The starting design is a nanobody that sets its three CDR loops and part of its framework against a bacterial DUF4357 domain-containing protein. A computational assessment of the interface, rather than an experiment, underlies every structure and effect on binding described here.

The target: MEEFLENIKLLVNALGFKIFEELRKDQTIEEQIKSTFYINAARGANAKGQMTNEGFVVLRNSEIASSPTNSFPQNLINLRQSLIDDDIISLINDKLIFKEDHLFFSPSAAAAVVMGRSANGLIEWKLNDGTILKSVESDN

The starting nanobody: QVQLVESGGGLVQPGGRLRLSCAASGFTYPPSIMQWYRQSPGTERELVAAINTASGRTDYGDSVKGRFTISRDNAKTTVYLEMNSLKPEDTATYYCSALNIHGLYWGRGTQVTVSS

The predicted pose of the binder on its target:
Amino acid sequence: MEEFLENIKLLVNALGFKIFEELRKDQTIEEQIKSTFYINAARGANAKGQMTNEGFVVLRNSEIASSPTNSFPQNLINLRQSLIDDDIISLINDKLIFKEDHLFFSPSAAAAVVMGRSANGLIEWKLNDGTILKSVESDN
Amino acid sequence: QVQLVESGGGLVQPGGRLRLSCAASGFTYPPSIMQWYRQSPGTERELVAAINTASGRTDYGDSVKGRFTISRDNAKTTVYLEMNSLKPEDTATYYCSALNIHGLYWGRGTQVTVSS
Repeated sequence: MEEFLENIKLLVNALGFKIFEELRKDQTIEEQIKSTFYINAARGANAKGQMTNEGFVVLRNSEIASSPTNSFPQNLINLRQSLIDDDIISLINDKLIFKEDHLFFSPSAAAAVVMGRSANGLIEWKLNDGTILKSVESDN
Repeated sequence: QVQLVESGGGLVQPGGRLRLSCAASGFTYPPSIMQWYRQSPGTERELVAAINTASGRTDYGDSVKGRFTISRDNAKTTVYLEMNSLKPEDTATYYCSALNIHGLYWGRGTQVTVSS
């Protein structure tokens, strides 16, 4: 029976996504402006991102750490390397930069690639006023 | 020990040709990106050409597009810069750079002078 409920949720999201967007516009003007989260960290990390229903998007022109730390897990090294190999991240003027918006399955995976180390995206991604992503998700 | 060694620089007349080489050695992990930069005295360093060693994609600075070609040797970690139709404004020290999982590395540079 839980599969039936999940299918209903998926249908409601797909069919009602436009409807919910219109209702949110009418209810709050702030909902028209997507919240942008920031990481500014060591080794040149300077990135912007947005939470979505499908994961966490790192925005075009975001800069990632020039080198990973010694303890960077192999799976994250592989992810970082694949993004470079596929030209999603390019080297421009000594900086590793996202050429396009890129969707990560989680804010922690995005933070780890950006920072070149293991990272908890819920605390590393912050609004302009310093509010961490965890606080924004808890209020929702 | 990582080394990047540039060669092929020199003096050439306007309209001439040169081929620069950058030999990379000592990498435990192969470079993902290799690039050529140049710098003249009193100016900021500028990107000349780049190659992604996995995809083969190349990029060029606007001032050299159509005149310079970056390529690499598939069997070696060597990249080349073919420079055609050289102009006096191409006079600079040319630097090779390489990026791997550990970071960005630079060579010491090779001088190119385009003069009558």

Numbering runs sequentially along each chain, not by an antibody scheme. In CDR1, Ser32 hydrogen-bonds to the target's helical Gln81, Ile33 packs against its Ile84 and Leu91, and Gln35 bonds to the Leu91 backbone. In CDR2, Asn52, Ser55 and Arg57 gather around the target's Asp87, while Ala54 touches its Asp85. CDR3 lays Leu99 on the target's Leu96 and Leu104 on its Asp94. From the framework, Tyr37 bonds to the backbone of target Asn93, and Arg45 forms a salt bridge with Asp94. This design is the first parent sequence, the best so far against which a mutant is judged.

The first mutant takes asparagine 52 to serine, alanine 54 to histidine and glycine 103 to asparagine. The bottom line is poorer predicted binding. Asn52 bonds to the target's Asp87 and to the backbone of its Ile84 and Asp85, which a shorter serine may not reach. The mutant cannot be placed reliably, however, and the other replacements may contribute.

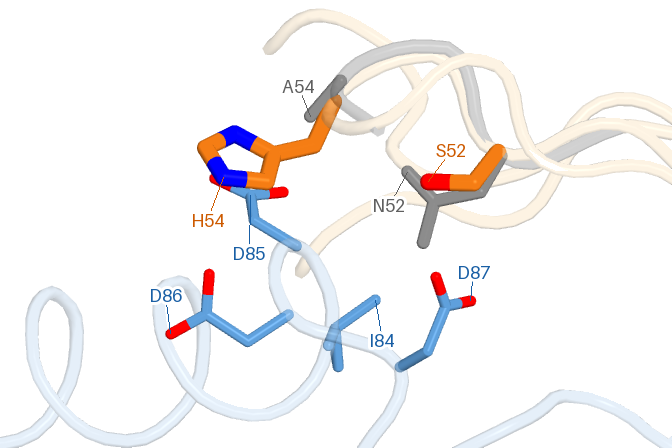
Asparagine 52 to serine and alanine 54 to histidine, overlaid on the parent's pose near target Ile84, Asp85 and Asp87, with old side chains gray, new ones orange and target residues blue. In every panel, a dashed line is a polar contact in that particular model; the discussion ignores those that don't recur across predictions.

In simulations, the mutant taking serine 32 to glutamine, leucine 99 to phenylalanine and isoleucine 101 to leucine binds far more favorably than the parent sequence. The longer Gln32 keeps the hydrogen bond to target Gln81 and adds bonds to that residue's backbone and to Asp85. Phe99 covers the target's Leu91 as well as Leu96. Leu101 settles against target Pro68, Ile77 and Gln81, which isoleucine only grazed. Wider polar pairing and fuller hydrophobic burial plausibly share the credit, and this mutant becomes the parent sequence.

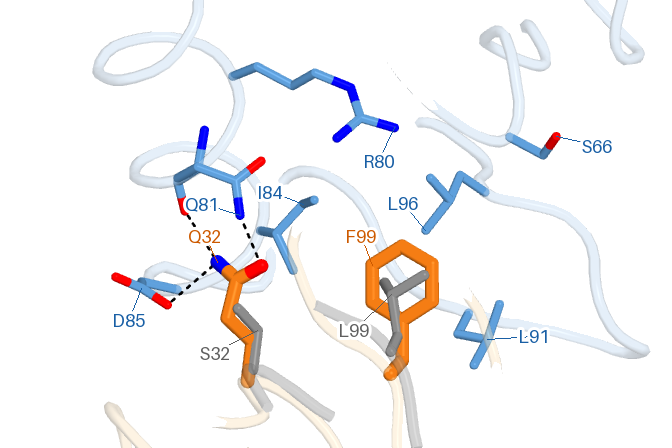
Serine 32 to glutamine and leucine 99 to phenylalanine, with target Gln81, Asp85, Leu91 and Leu96.

Next come isoleucine 33 to proline and phenylalanine 99 to leucine. The predicted outcome is a steep decline. Both original side chains rest on the target's Leu91, so shrinking them together may uncover that hydrophobic patch, although no dependable pose confirms it.

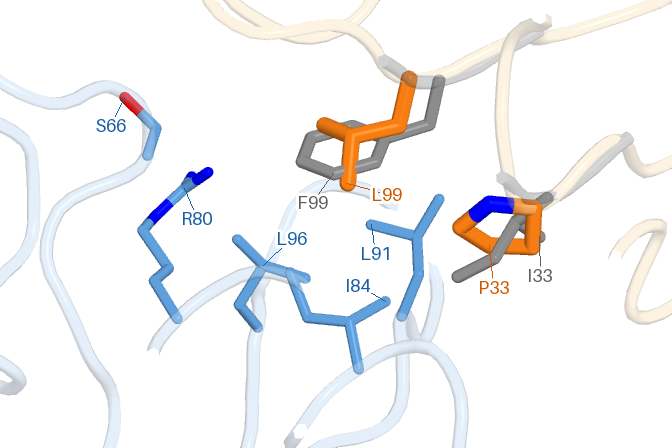
Isoleucine 33 to proline and phenylalanine 99 to leucine, with target Ile84, Leu91 and Leu96.

Beside the parent sequence, a mutant taking isoleucine 33 to methionine, glutamine 35 to tryptophan and leucine 104 to arginine is expected to bind much worse. Its placement is uncertain. Tryptophan may crowd the target's Leu91, where Ile33 and Gln35 pack, and any attraction between Arg104 and target Asp94 appears insufficient to compensate.

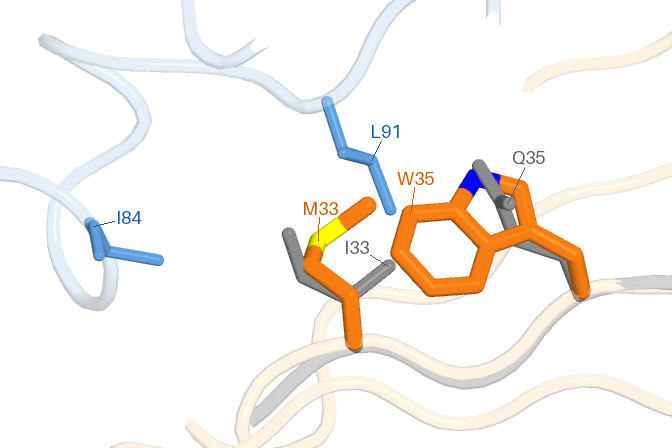
Isoleucine 33 to methionine and glutamine 35 to tryptophan, overlaid on the parent's pose near target Ile84 and Leu91.

With asparagine 52 to tyrosine alone, predicted binding deteriorates sharply. No convincing complex emerges, but here the responsible replacement is clear. A compact amide can pair with both the target's backbone and its Asp87, whereas a large ring probably cannot fit the same niche.

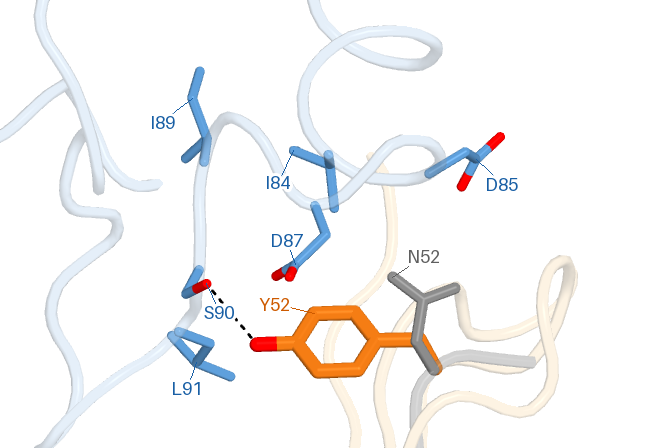
Asparagine 52 to tyrosine, with target Ile84, Asp85 and Asp87.

For tyrosine 29 to leucine, the result is improved predicted binding. Neither side chain at this CDR1 position keeps steady contact with the target, so the contacts do not explain the gain. Leu29 joins the parent sequence.

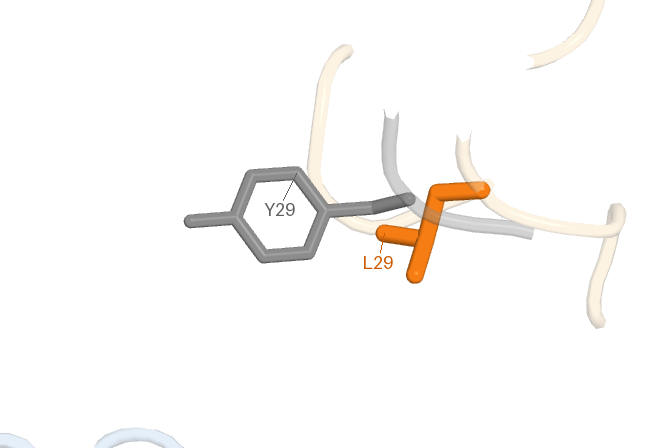
Tyrosine 29 to leucine, with no target residue near enough to draw.

The modelled mutant taking methionine 34 to leucine and threonine 58 to leucine binds more favorably than the parent sequence. These CDR1 and CDR2 positions lack lasting target contacts before and after. An indirect effect on loop shape is conceivable but unproven, and both replacements are carried forward.

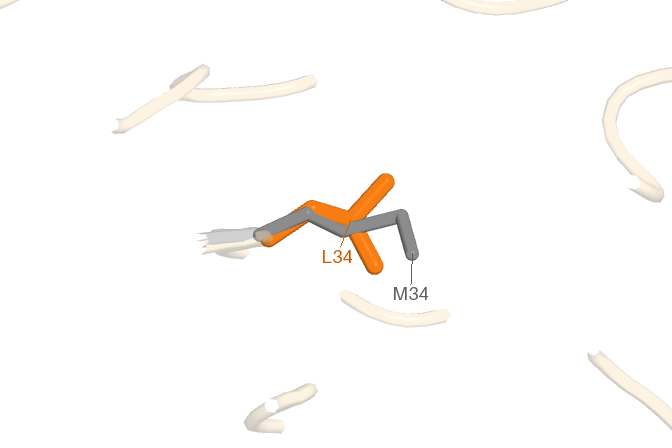
Methionine 34 to leucine, with no target residue within drawing range.

Serine 55 to asparagine is then paired with leucine 101 to tyrosine. The computed outcome is a large decline. Ser55 donates a hydrogen bond to target Asp87, and Leu101 fits against target Pro68, Ile77 and Gln81. Either site may resent a larger occupant, but the mutant's position is too uncertain to tell.

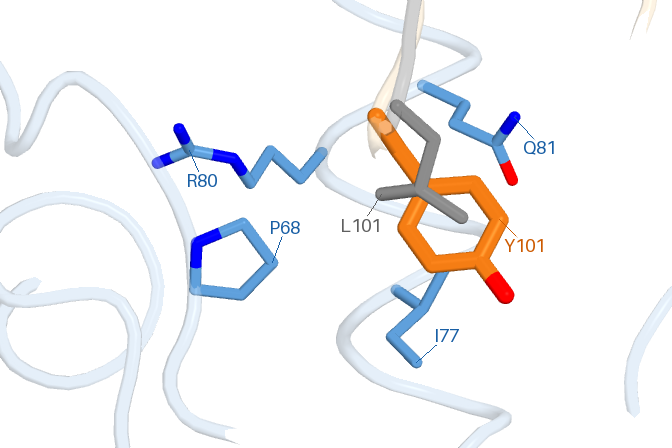
Leucine 101 to tyrosine, with target Pro68, Ile77 and Gln81.

Compared with the parent sequence, the mutant taking alanine 54 to proline, phenylalanine 99 to isoleucine and leucine 101 to aspartate is predicted to bind far worse. It finds no reliable pose. In the parent, Phe99 now spans the target's Ile84, Leu91 and Leu96, which isoleucine may cover less well. Aspartate would put a charge against the target's nonpolar Pro68 and Ile77, and proline could strain CDR2.

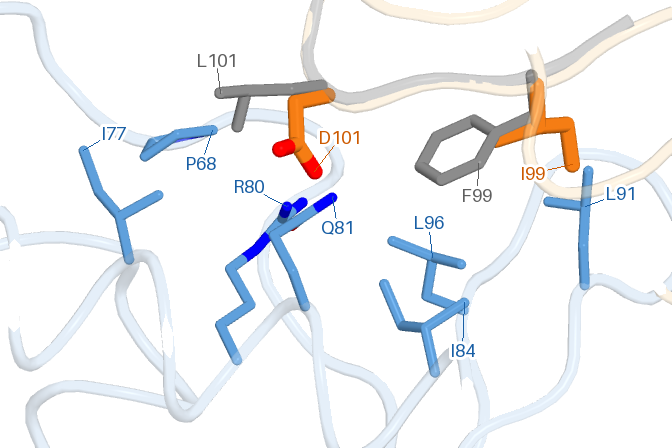
Phenylalanine 99 to isoleucine and leucine 101 to aspartate, overlaid on the parent's pose near target Pro68, Ile77, Ile84, Leu91 and Leu96.

When asparagine 52 to tyrosine accompanies leucine 104 to tyrosine, predicted binding deteriorates greatly. The complex is again unresolved. Since Tyr52 is damaging alone, little can be inferred about a ring beside target Asp94.

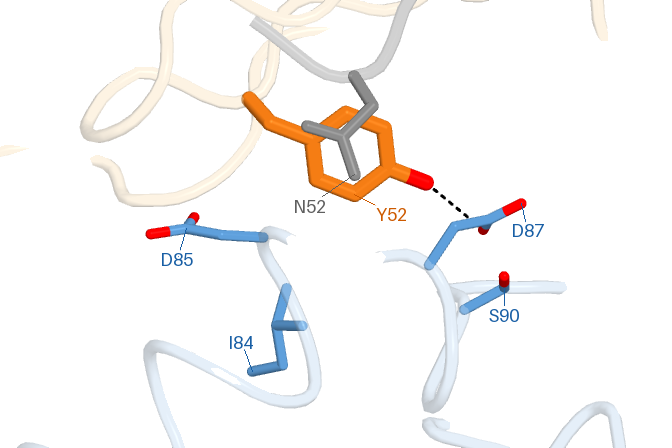
Asparagine 52 to tyrosine, with target Ile84, Asp85, Asp87 and Ser90.

Leucine 29 to phenylalanine, glutamine 32 to serine and phenylalanine 99 to leucine add up to much poorer predicted binding. Position 29 stays out of steady contact. Ser32 holds the target's Gln81 side chain but loses its backbone and Asp85. Leu99 gives up target Leu91, which the binder's Leu104 picks up, and Leu101 slips off target Pro68 and Ile77. The loop contacts thus appear to depend on one another.

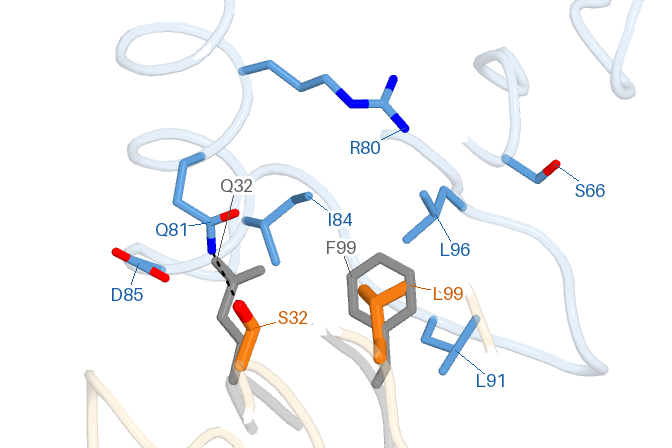
Glutamine 32 to serine and phenylalanine 99 to leucine, with target Gln81, Asp85, Leu91 and Leu96.

In simulations, arginine 57 to threonine with phenylalanine 99 to leucine binds far less favorably than the parent sequence. Threonine removes a positive charge near the target's Lys99, but also the long side chain lying on its Asp87. With no trustworthy pose, that loss cannot be separated from the loss of the binder's aromatic ring.

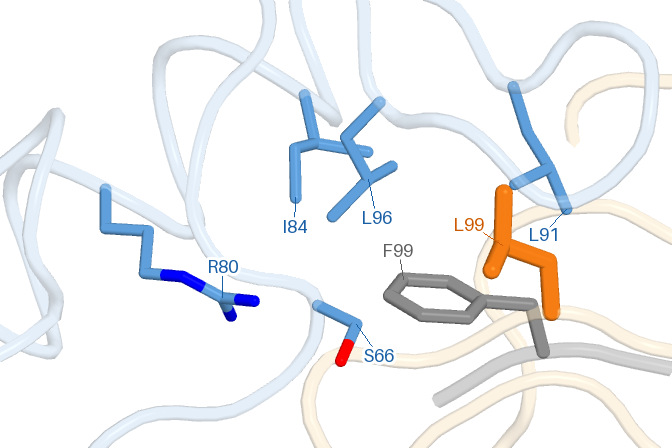
Phenylalanine 99 to leucine, overlaid on the parent's pose near target Ile84, Leu91 and Leu96.

Another mutant takes serine 55 to isoleucine and leucine 104 to tryptophan. The expected outcome is a severe decline. Isoleucine has no hydroxyl to offer target Asp87, and tryptophan may be too bulky beside target Asp94, though the binding geometry remains unsettled.

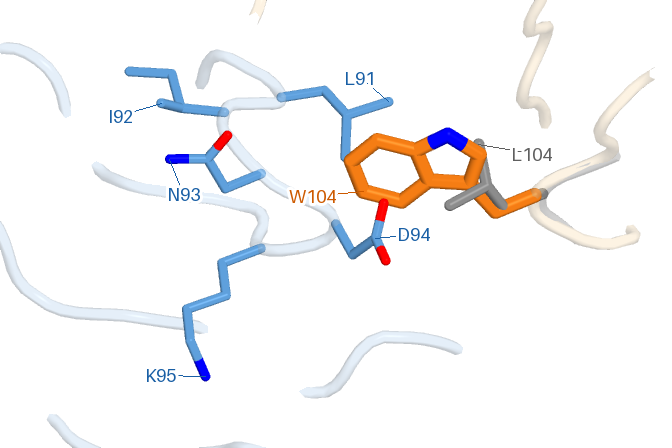
Leucine 104 to tryptophan, overlaid on the parent's pose near target Leu91, Asn93 and Asp94.

Against the parent sequence, isoleucine 33 to phenylalanine with phenylalanine 99 to serine is computed to bind much worse. The model cannot seat this mutant with confidence. Serine offers little to the target's Ile84, Leu91 and Leu96, and a ring arriving from CDR1 seems no substitute for the one lost from CDR3.

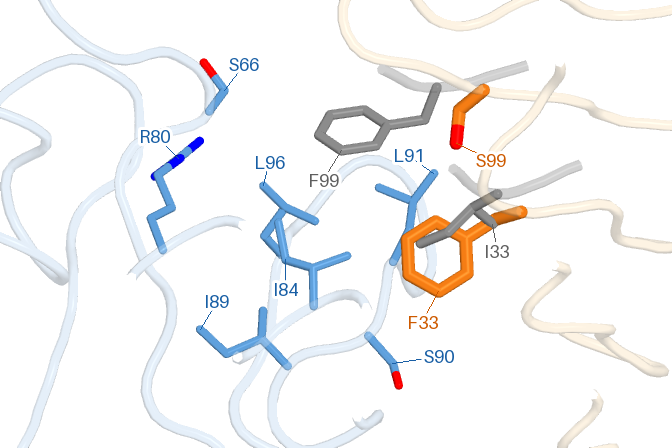
Isoleucine 33 to phenylalanine and phenylalanine 99 to serine, with target Ile84, Leu91 and Leu96.

With arginine 57 to isoleucine and leucine 101 to valine, predicted binding falls steeply. The shorter Val101 keeps target Pro68 and Gln81 but misses Ile77. Ile57 still touches target Asp87 and ends the like-charge pairing with target Lys99, and the binder's Gln32 gains packing on target Ile84. Yet Asn52 and Ser55 both lose their hydrogen bonds to Asp87, which suggests that arginine may help organize this polar cluster.

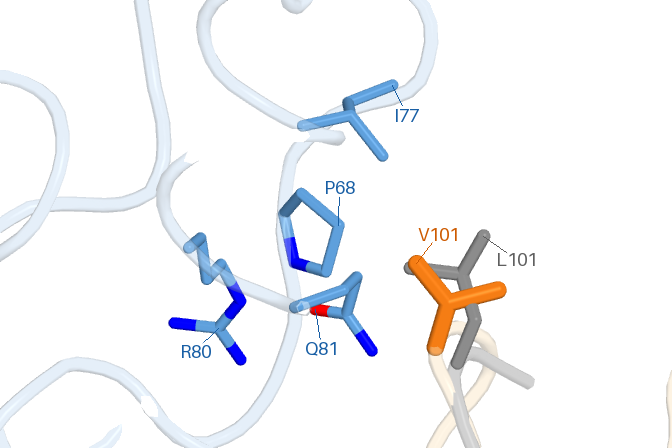
Leucine 101 to valine, with target Pro68, Ile77 and Gln81.

For asparagine 52 to tyrosine with arginine 57 to tyrosine, the verdict is far poorer predicted binding. Rings replace both an amide and a positive charge around target Asp87, and no credible pose results. Tyr52 alone could account for this.

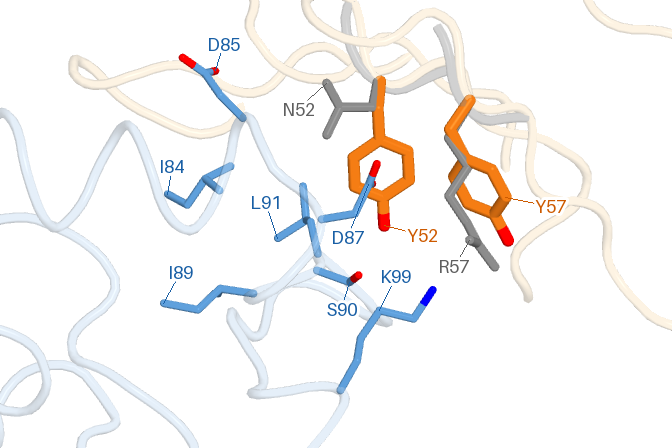
Asparagine 52 to tyrosine and arginine 57 to tyrosine, overlaid on the parent's pose near target Asp85, Asp87 and Lys99.

The modelled mutant taking isoleucine 33 to phenylalanine and leucine 101 to valine binds much less favorably than the parent sequence. Its orientation is unclear. Phenylalanine may overfill the space by target Ile84 and Leu91, while valine may again fall short of target Ile77.

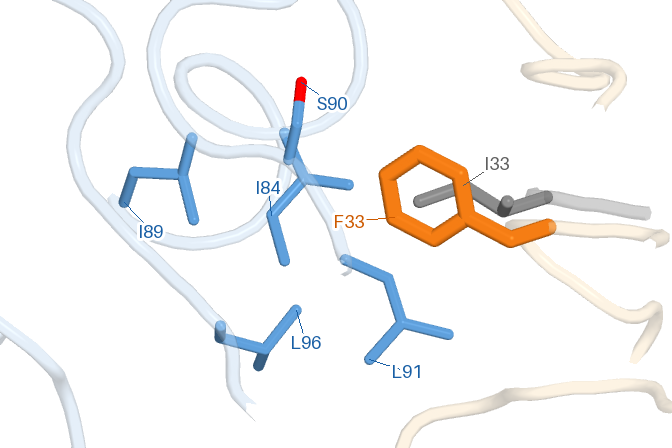
Isoleucine 33 to phenylalanine, with target Ile84, Leu91 and Leu96.

The best design overall carries Leu29, Gln32, Leu34, Leu58, Phe99 and Leu101. It is predicted to bind far better than the start, through a confidently modelled interface.

Its sequence: QVQLVESGGGLVQPGGRLRLSCAASGFTLPPQILQWYRQSPGTERELVAAINTASGRLDYGDSVKGRFTISRDNAKTTVYLEMNSLKPEDTATYYCSAFNLHGLYWGRGTQVTVSS

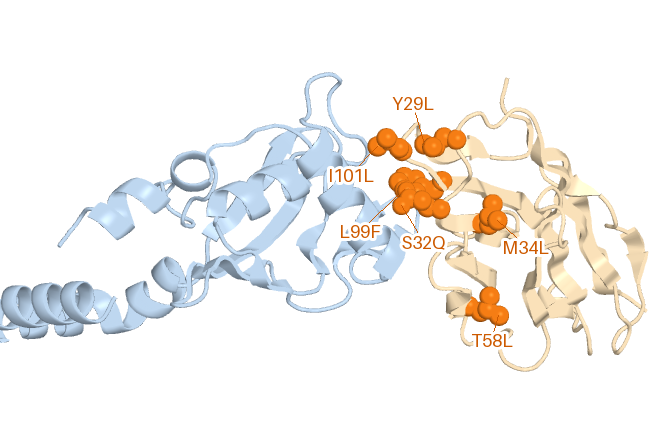
The whole final complex, with the target pale blue, the binder pale orange and side chains that differ from the start as orange spheres.

The predictions favor a binder that covers the target's Ile84, Leu91 and Leu96 with an aromatic ring at position 99 and isoleucine at 33, and fits leucine at 101 against target Pro68 and Ile77. Around this hydrophobic center they favor well-placed polar groups: glutamine at 32 for the target's Gln81 and Asp85, and Asn52, Ser55 and Arg57 for its Asp87. The binder's Gln35, Tyr37, Arg45 and Leu104 hold the target's stretch from Leu91 to Asp94, and leucines at 29, 34 and 58 are favored for reasons the contacts do not reveal.

The clearest thing to avoid is tyrosine at 52. Smaller side chains at 99, shorter, charged or aromatic ones at 101, bulk at 33, 35 or 104, and loss of Ser55 or Arg57 also accompany weaker predicted binding, though each is seen only alongside other replacements.